# A nanobody against a VOC domain-containing protein

A lone histidine stands among alanines on one helix of the target, a VOC domain-containing protein. The binder is a 118-residue nanobody, and both chains are numbered sequentially, without an antibody numbering scheme. All structures and binding outcomes here are computed rather than measured.

Target sequence: MFDHTGIVVSDLARARAFYDAIGKPLGLVTADNGEQAFIFGKSKAEPIPYLWVGTLRPSYWADGSRTGVNQMHVAFVAPSKDAVDAFHAAGIAAGGTDHGAPGPREGAEGYYGAFLLDPDGNNIEAAFRDNLPYLHAS

Starting nanobody: QVQLVESGGGLVQPGGSLRLSCAASGFTISKTSQNWYRQVPGQGLEWVTSITKKGKTYYADSVKGRFTVSRDNPKSTVSLQMNSLKPEDTGVYYCMAFDEDEAVDAHWGQGTQVTVSS

Predicted complex (target, then binder):
């Protein structure tokens, strides 16, 4: 479905520290994408899908777009409830902001998730789907 | 075995104070972040405060200025000083440890009840 999505951040090293920290419990890694960007995804061997994270506004973005102002929500697959719990704690320790502690979420059976704002205010979730076991097979 | 044990909960009047402790065993507390969460009656889990392995502290807006988290690495304990308590602070308080370097798992305590009521 998705090839990729992208966000803009104001400080690449600060952002990378956050995504490295939340990536560990999610089985996701950062990789360099030039001097002013990195990608956040499964691996070099599985390059798609990914999140692009960069400091330069992409040329195809509308004028007036700003980091943290354009409401966008990105949810990553978590392999377990424990991974959702670790995601939340790791992100706060790495400079993120709590935006919803780990727990069951309304609107779907077997949905367990946690929400953070990254250091630039981008809305990030880790979601575990208890009733969708094929999402957790490695 | 990794174990976290909370203590210091109880019944207190509005405006009062409590000090919670979290005793850690089976791991090196200085390599971990320690986190306080609370289960509010009729609601979900709320994040309260965190202290990183380097000692940086973070607080939920609802507790800033009233709560103070601290860590004693030699004693393997984390403490939560709660001042100016309000009825909204009522809940079961859980200590949680997360290894910032190695492990991806969170380790939870059993919880201690805090009740703020006149």
């Amino acid at each position: 479905m998705f090839d990729h999505t992208g966000i803009v951040v104001s400080d690449l090293a600060r952002a990378r520290a956050f995504y490295d920290a939340i990536g560990k419990p999610l089985g996701l890694v950062t990789a360099d994408n030039g001097e002013q960007a990195f990608i956040f995804g499964k691996s070099k061997a599985e390059p798609i899908p990914y999140l692009w994270v960069g400091t330069l506004r992409p040329s195809y973005w509308a004028d007036g777009s700003r980091t943290g102002v354009n409401q966008m929500h990105v949810a990553f697959v978590a392999p377990s409830k424990d991974a959702v719990d670790a995601f939340h704690a790791a992100g706060i320790a790495a400079g993120g902001t709590d935006h919803g502690a780990p727990g069951p979420r309304e609107g779907a059976e077997g949905y367990y998730g946690a929400f953070l704002l990254d250091p630039d205010g981008n809305n990030i979730e880790a979601a575990f789907r208890d009733n969708l076991p094929y999402l957790h097979a490695s | 075995q990794v174990q976290l044990v909370e203590s210091g909960g109880g019944l207190v009047q509005p405006g009062g104070s409590l000090r919670l402790s979290c005793a850690a065993s089976g791991f090196t507390i200085s390599k971990t972040s320690q986190n306080w969460y609370r289960q509010v009656p009729g609601q979900g889990l709320e994040w309260v405060t965190s202290i990183t392995k380097k000692g940086k502290t973070y607080y939920a807006d609802s507790v800033k200025g009233r709560f103070t988290v601290s860590r004693d690495n030699p004693k393997s304990t984390v403490s939560l000083q709660m001042n100016s308590l309000k009825p909204e602070d009522t809940g079961v308080y859980y200590c949680m440890a997360f290894d910032e370097d190695e492990a991806v798992d969170a380790h939870w305590g059993q919880g201690t009840q805090v009740t703020v009521s006149s």

The starting design has no reliably predicted binding pose. Each trial makes substitutions in the best design so far and is compared with it.

## The CDR2 and CDR3 loops

What does p.Glu100His do in CDR3? Predicted affinity decreases. Neither version docks convincingly, so no contact can explain the loss.

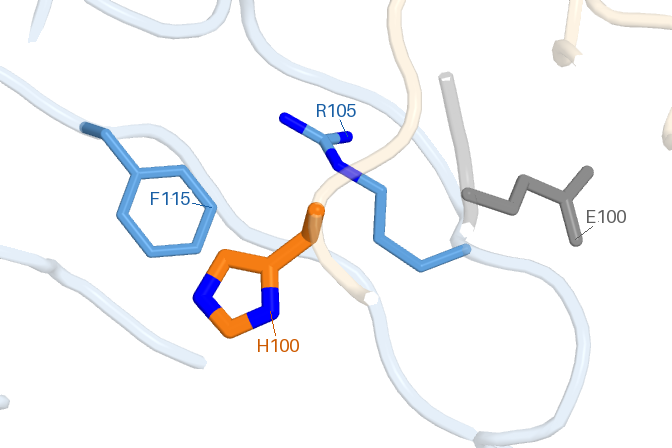
p.Glu100His near target Arg105 and Phe115, with the old binder laid onto the new pose; in close-ups the old side chain is gray, the new one orange and the target blue. Here and below, any dashes link polar atoms that lie close in one sampled model; the text follows the consensus of the predictions, so the two can differ.

How does p.Phe98Pro/p.Asp105Gln fare in the same loop? Predicted affinity decreases. Proline restricts the backbone and glutamine removes a charge, but with the pose still uncertain, neither can be blamed.

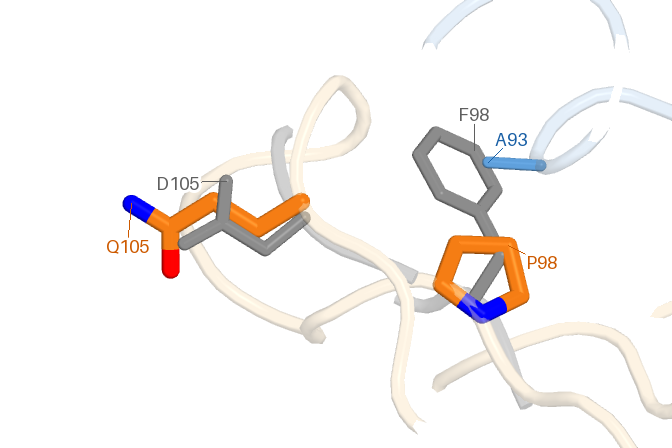
p.Phe98Pro/p.Asp105Gln with target Ala93, the old binder laid onto the new pose.

What follows from p.Thr52Asn/p.Val104Thr? Predicted affinity increases, and this becomes the best design so far. A credible pose emerges: Asn52 in CDR2 rests against target Ala93 and hydrogen-bonds to its backbone, while Thr104 in CDR3 lies against target Pro25. An amide suits exposed backbone, though either substitution could be responsible.

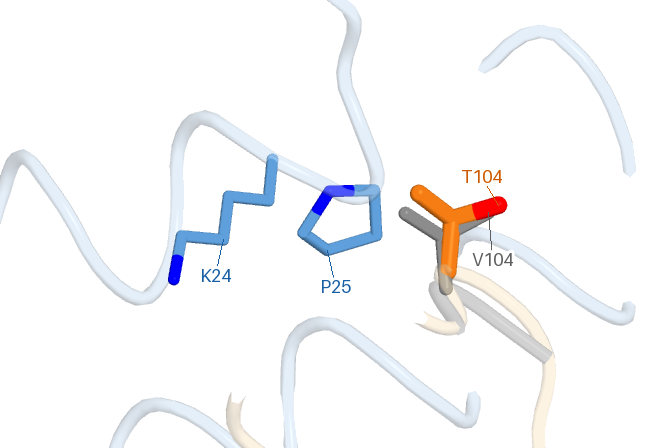
p.Val104Thr beside target Lys24 and Pro25.

## Facing the alanine-rich helix and Lys24

What is the effect of p.Asn35Tyr/p.Thr104Gln? Predicted affinity falls sharply. Asn35 in CDR1 only grazes target Ala89, and Thr104 meets target Pro25; with the larger replacements, no dependable pose remains. Crowding at either position is plausible.

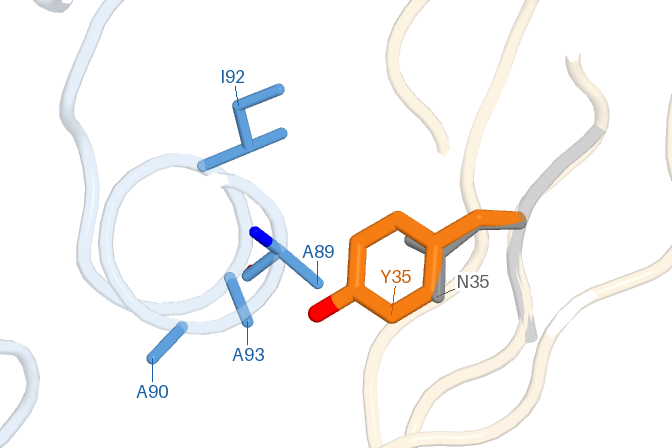
p.Asn35Tyr laid onto the earlier pose, near target Ala89, Ile92 and Ala93.

And p.Asn35Thr on its own? Predicted affinity is essentially unchanged, so Asn35 stays. Threonine brushes target Ala89 just as asparagine does, suggesting that another small, neutral side chain fits without adding anything.

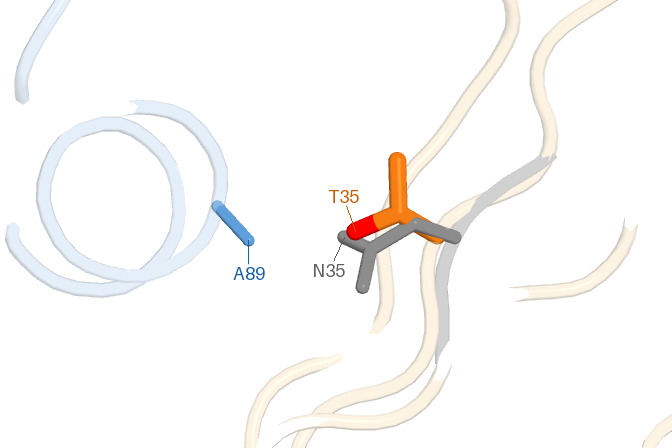
p.Asn35Thr beside target Ala89.

What happens with p.Phe98Gly? There is a large decrease in predicted affinity. The binder's Phe98 covers target Ala86, Ala89 and Ala90, and with glycine the pose becomes unreliable. These methyl groups probably need a nonpolar partner, which glycine cannot supply.

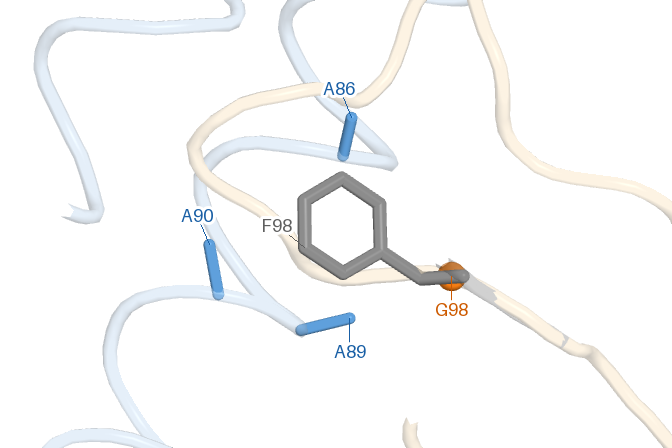
p.Phe98Gly laid onto the earlier pose, facing target Ala86, Ala89 and Ala90.

Where does p.Glu100Trp/p.Thr104Ile lead? Predicted affinity drops steeply. Glu100 makes a backbone hydrogen bond with target Lys24, and Thr104 touches target Pro25, but the variant has no convincing placement. Both substitutions add hydrophobic bulk, and their effects cannot be separated.

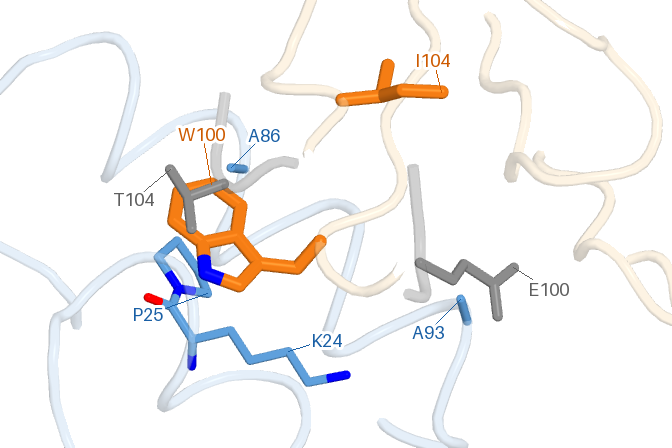
p.Glu100Trp/p.Thr104Ile laid onto the earlier pose, with target Lys24, Pro25, Ala86 and Ala93.

What does p.Asp101Phe bring in CDR3? Predicted affinity decreases greatly, and the pose is no longer credible. Asp101 only skims target Lys24, too little contact to explain this. Its charge may suit the nearby lysine, or it may help shape the loop.

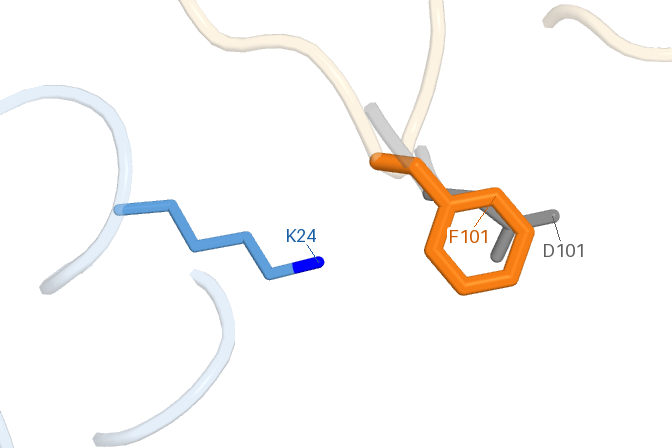
p.Asp101Phe near target Lys24.

How does the complex respond to p.Asn35Asp/p.Ser50His? With a large decrease in predicted affinity. Asn35 and CDR2's Ser50 lightly touch target Ala89 and Ile92, respectively, whereas the variant cannot be placed reliably. A charge or a ring may fit poorly against this nonpolar surface.

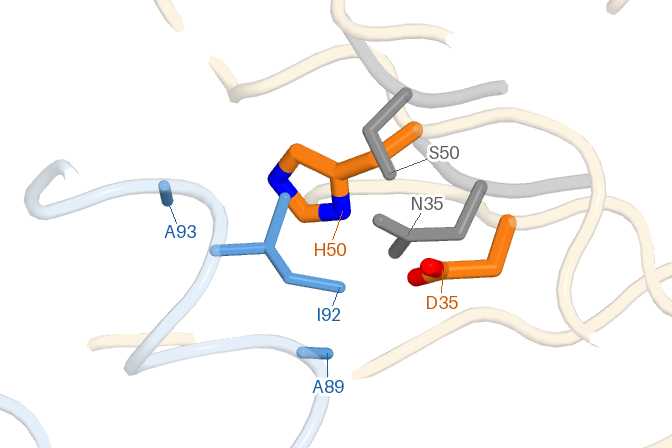
p.Asn35Asp/p.Ser50His near target Ala89, Ile92 and Ala93.

## The two ends of the helix and Pro25

What comes of p.Asp105Val? Predicted affinity decreases. The binder's Asp105 sits near target Asp82, so valine should relieve a repulsion, yet the pose becomes doubtful. The contacts do not account for this result.

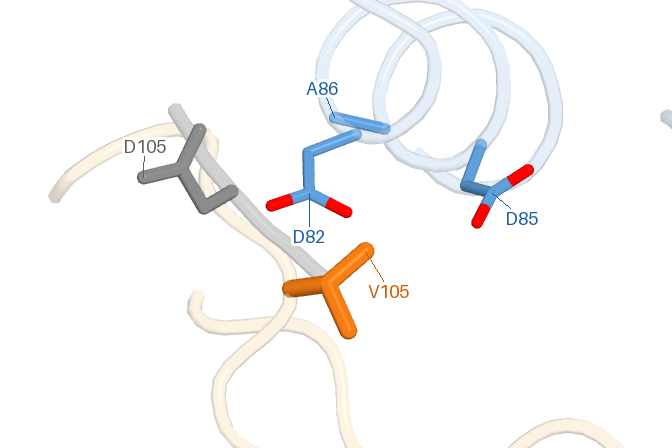
p.Asp105Val near target Asp82, Asp85 and Ala86.

What does p.Tyr58Lys/p.Ala106Phe change? Predicted affinity stays about level, and the pair is not kept. In CDR2, Tyr58's packing on target Ile92 gives way to hydrogen bonds from Lys58 to the backbone of target Ile92 and Gly96. In CDR3, Ala106 touches target Asp85, while Phe106 meets target Asp82 and Ala86.

Elsewhere, binder Glu100 and Ala103 gain contact with target Ala93 and Pro25, respectively, and Asp105 is no longer close to target Asp82. However, Asn52 loses its hydrogen bond, so gains and losses may cancel.

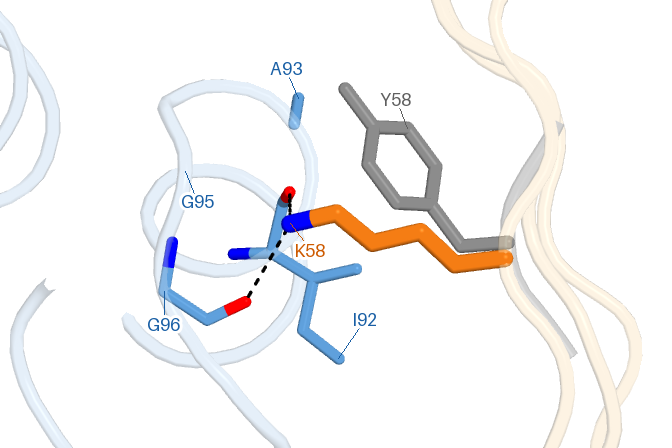
p.Tyr58Lys beside target Ile92, Ala93 and Gly96.

What is the result of p.Ser50Pro/p.Asp105Tyr? Predicted affinity falls a long way. Ser50 grazes target Ile92 and Asp105 lies near target Asp82, but the variant lacks a trustworthy pose. Proline could distort the start of CDR2, and again removing the like charge brings no visible benefit.

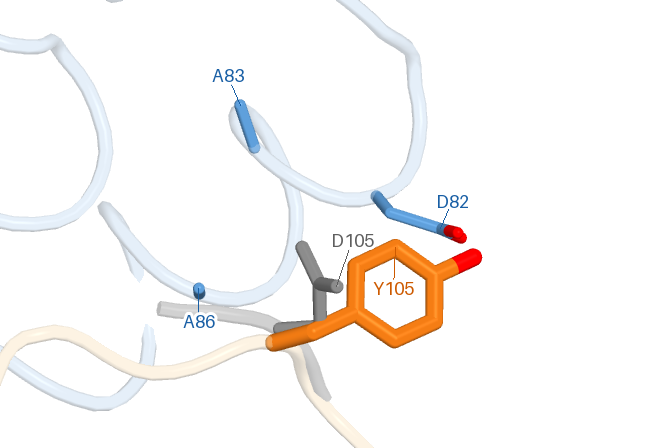
p.Asp105Tyr laid onto the earlier pose, near target Asp82, Ala83 and Ala86.

How does p.Thr104His compare? Predicted affinity decreases. Threonine nestles against target Pro25, while histidine leaves the docking uncertain. A compact residue may fit best here, consistent with the earlier pairs containing glutamine or isoleucine.

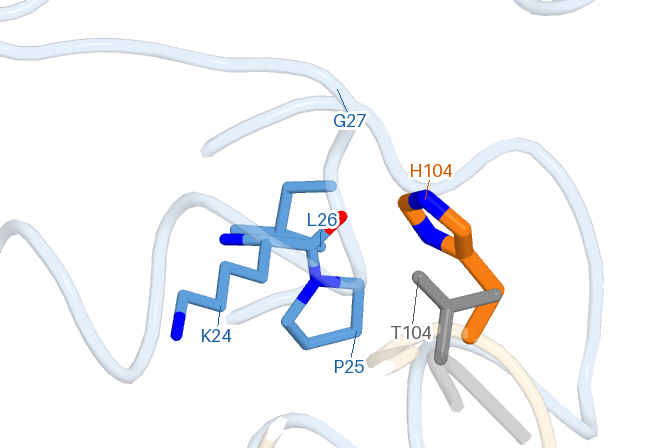
p.Thr104His near target Lys24, Pro25 and Leu26.

## Along the helix from Asp82 to Ala93

What does p.Phe98Asp do? Predicted affinity decreases sharply. The ring's packing on target Ala86, Ala89 and Ala90 disappears along with any reliable pose. Burying a carboxylate against methyl groups is probably costly, particularly with target Asp85 nearby.

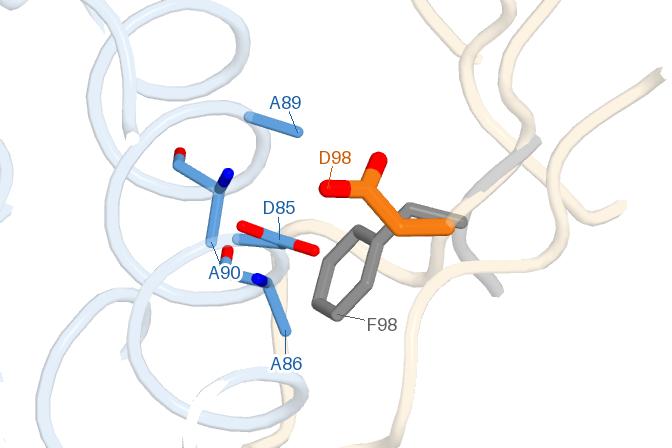
p.Phe98Asp laid onto the earlier pose, with target Asp85, Ala86, Ala89 and Ala90.

What about p.Asn52Gly/p.Asp101Tyr? Predicted affinity is much lower, with no dependable pose. Glycine removes the side chain that packs against and hydrogen-bonds to target Ala93, while tyrosine replaces the aspartate skimming target Lys24. Since phenylalanine at binder position 101 is damaging alone, the loss cannot be assigned to Gly52.

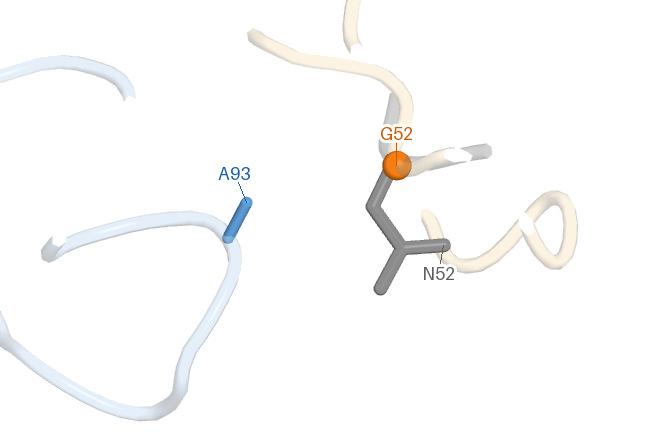
p.Asn52Gly beside target Ala93.

How does p.Phe98Leu fare? Predicted affinity increases greatly, making this the best design so far. Leucine covers the same target Ala86, Ala89 and Ala90 as phenylalanine, so the list of partners does not explain the gain. A smaller, branched side chain may fit the helix more snugly while keeping the nonpolar cover that glycine and aspartate lack.

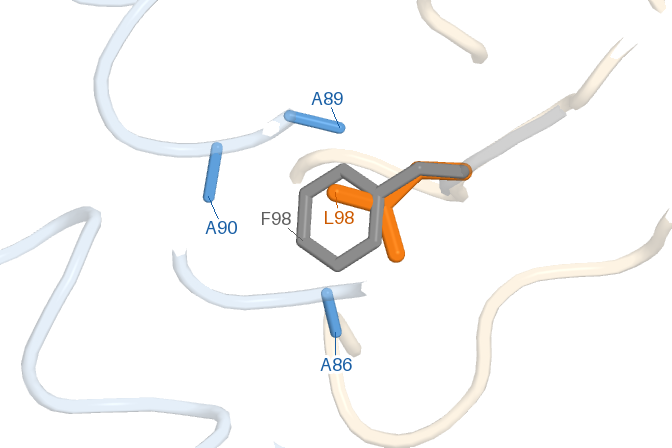
p.Phe98Leu facing target Ala86, Ala89 and Ala90.

What follows from p.Tyr58Gln/p.Ala106Pro? Predicted affinity increases, and both substitutions are kept. In the Leu98 design, Tyr58 lies against target Ile92 and Ala93 and hydrogen-bonds to the latter's backbone; Gln58 instead bonds to the backbone of target Ile92.

Pro106 keeps alanine's contact with target Asp85 and adds target Asp82, while the binder's framework Tyr37 gains packing on target Pro102. Proline may steady CDR3, but neither substitution is tested alone.

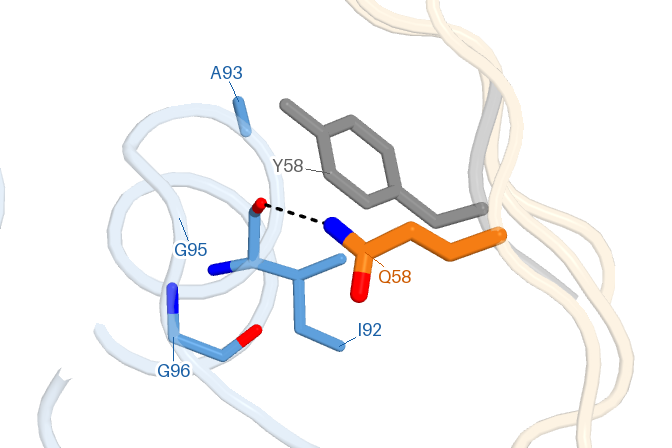
p.Tyr58Gln beside target Ile92, Ala93 and Gly96.

## The whole interface

The overall best design carries p.Thr52Asn/p.Tyr58Gln/p.Phe98Leu/p.Val104Thr/p.Ala106Pro. Its predicted affinity is far above that of the start, although confidence in the modelled interface is only moderate.

Final nanobody: QVQLVESGGGLVQPGGSLRLSCAASGFTISKTSQNWYRQVPGQGLEWVTSINKKGKTQYADSVKGRFTVSRDNPKSTVSLQMNSLKPEDTGVYYCMALDEDEATDPHWGQGTQVTVSS

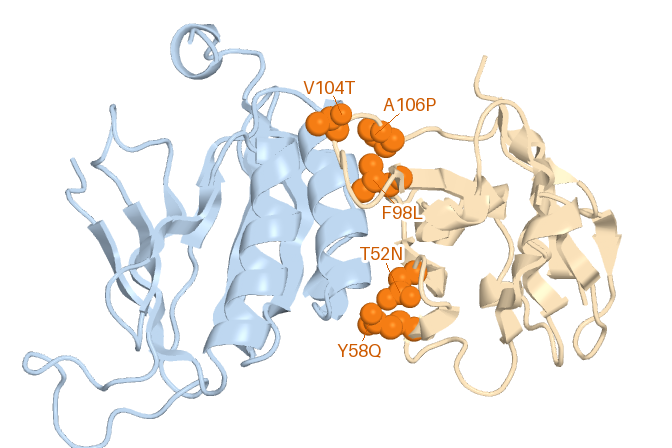
The final complex, with the target pale blue, the binder pale orange and side chains that differ from the start as orange spheres.

The predictions favor a medium-sized aliphatic side chain over target Ala86, Ala89 and Ala90. Binder Leu98 fills this role and is the only improvement traced to a single substitution, with Met96 also touching target Ala89. Near the helix's end, they favor side chains that can hydrogen-bond to backbone: binder Asn52 to target Ala93, and binder Gln58 to target Ile92.

Framework aromatics, never varied here, complete the modelled interface. Binder Tyr37 hydrogen-bonds to the target's His88 and packs against it, Ala101 and Pro102. Binder Trp47 covers target His88, Ile92 and Asp98, and binder Trp108 hydrogen-bonds to target Asp85, beside binder Pro106. Along CDR3, Glu100 rests on target Ala93, while Asp101, through a backbone hydrogen bond, and Ala103 engage target Lys24.

The predictions also favor keeping binder positions 35, 50 and 104 small, and retaining Glu100, Asp101 and Asp105, though some of that evidence comes from paired substitutions. They argue most clearly against glycine or aspartate at binder position 98 and an aromatic ring at 101.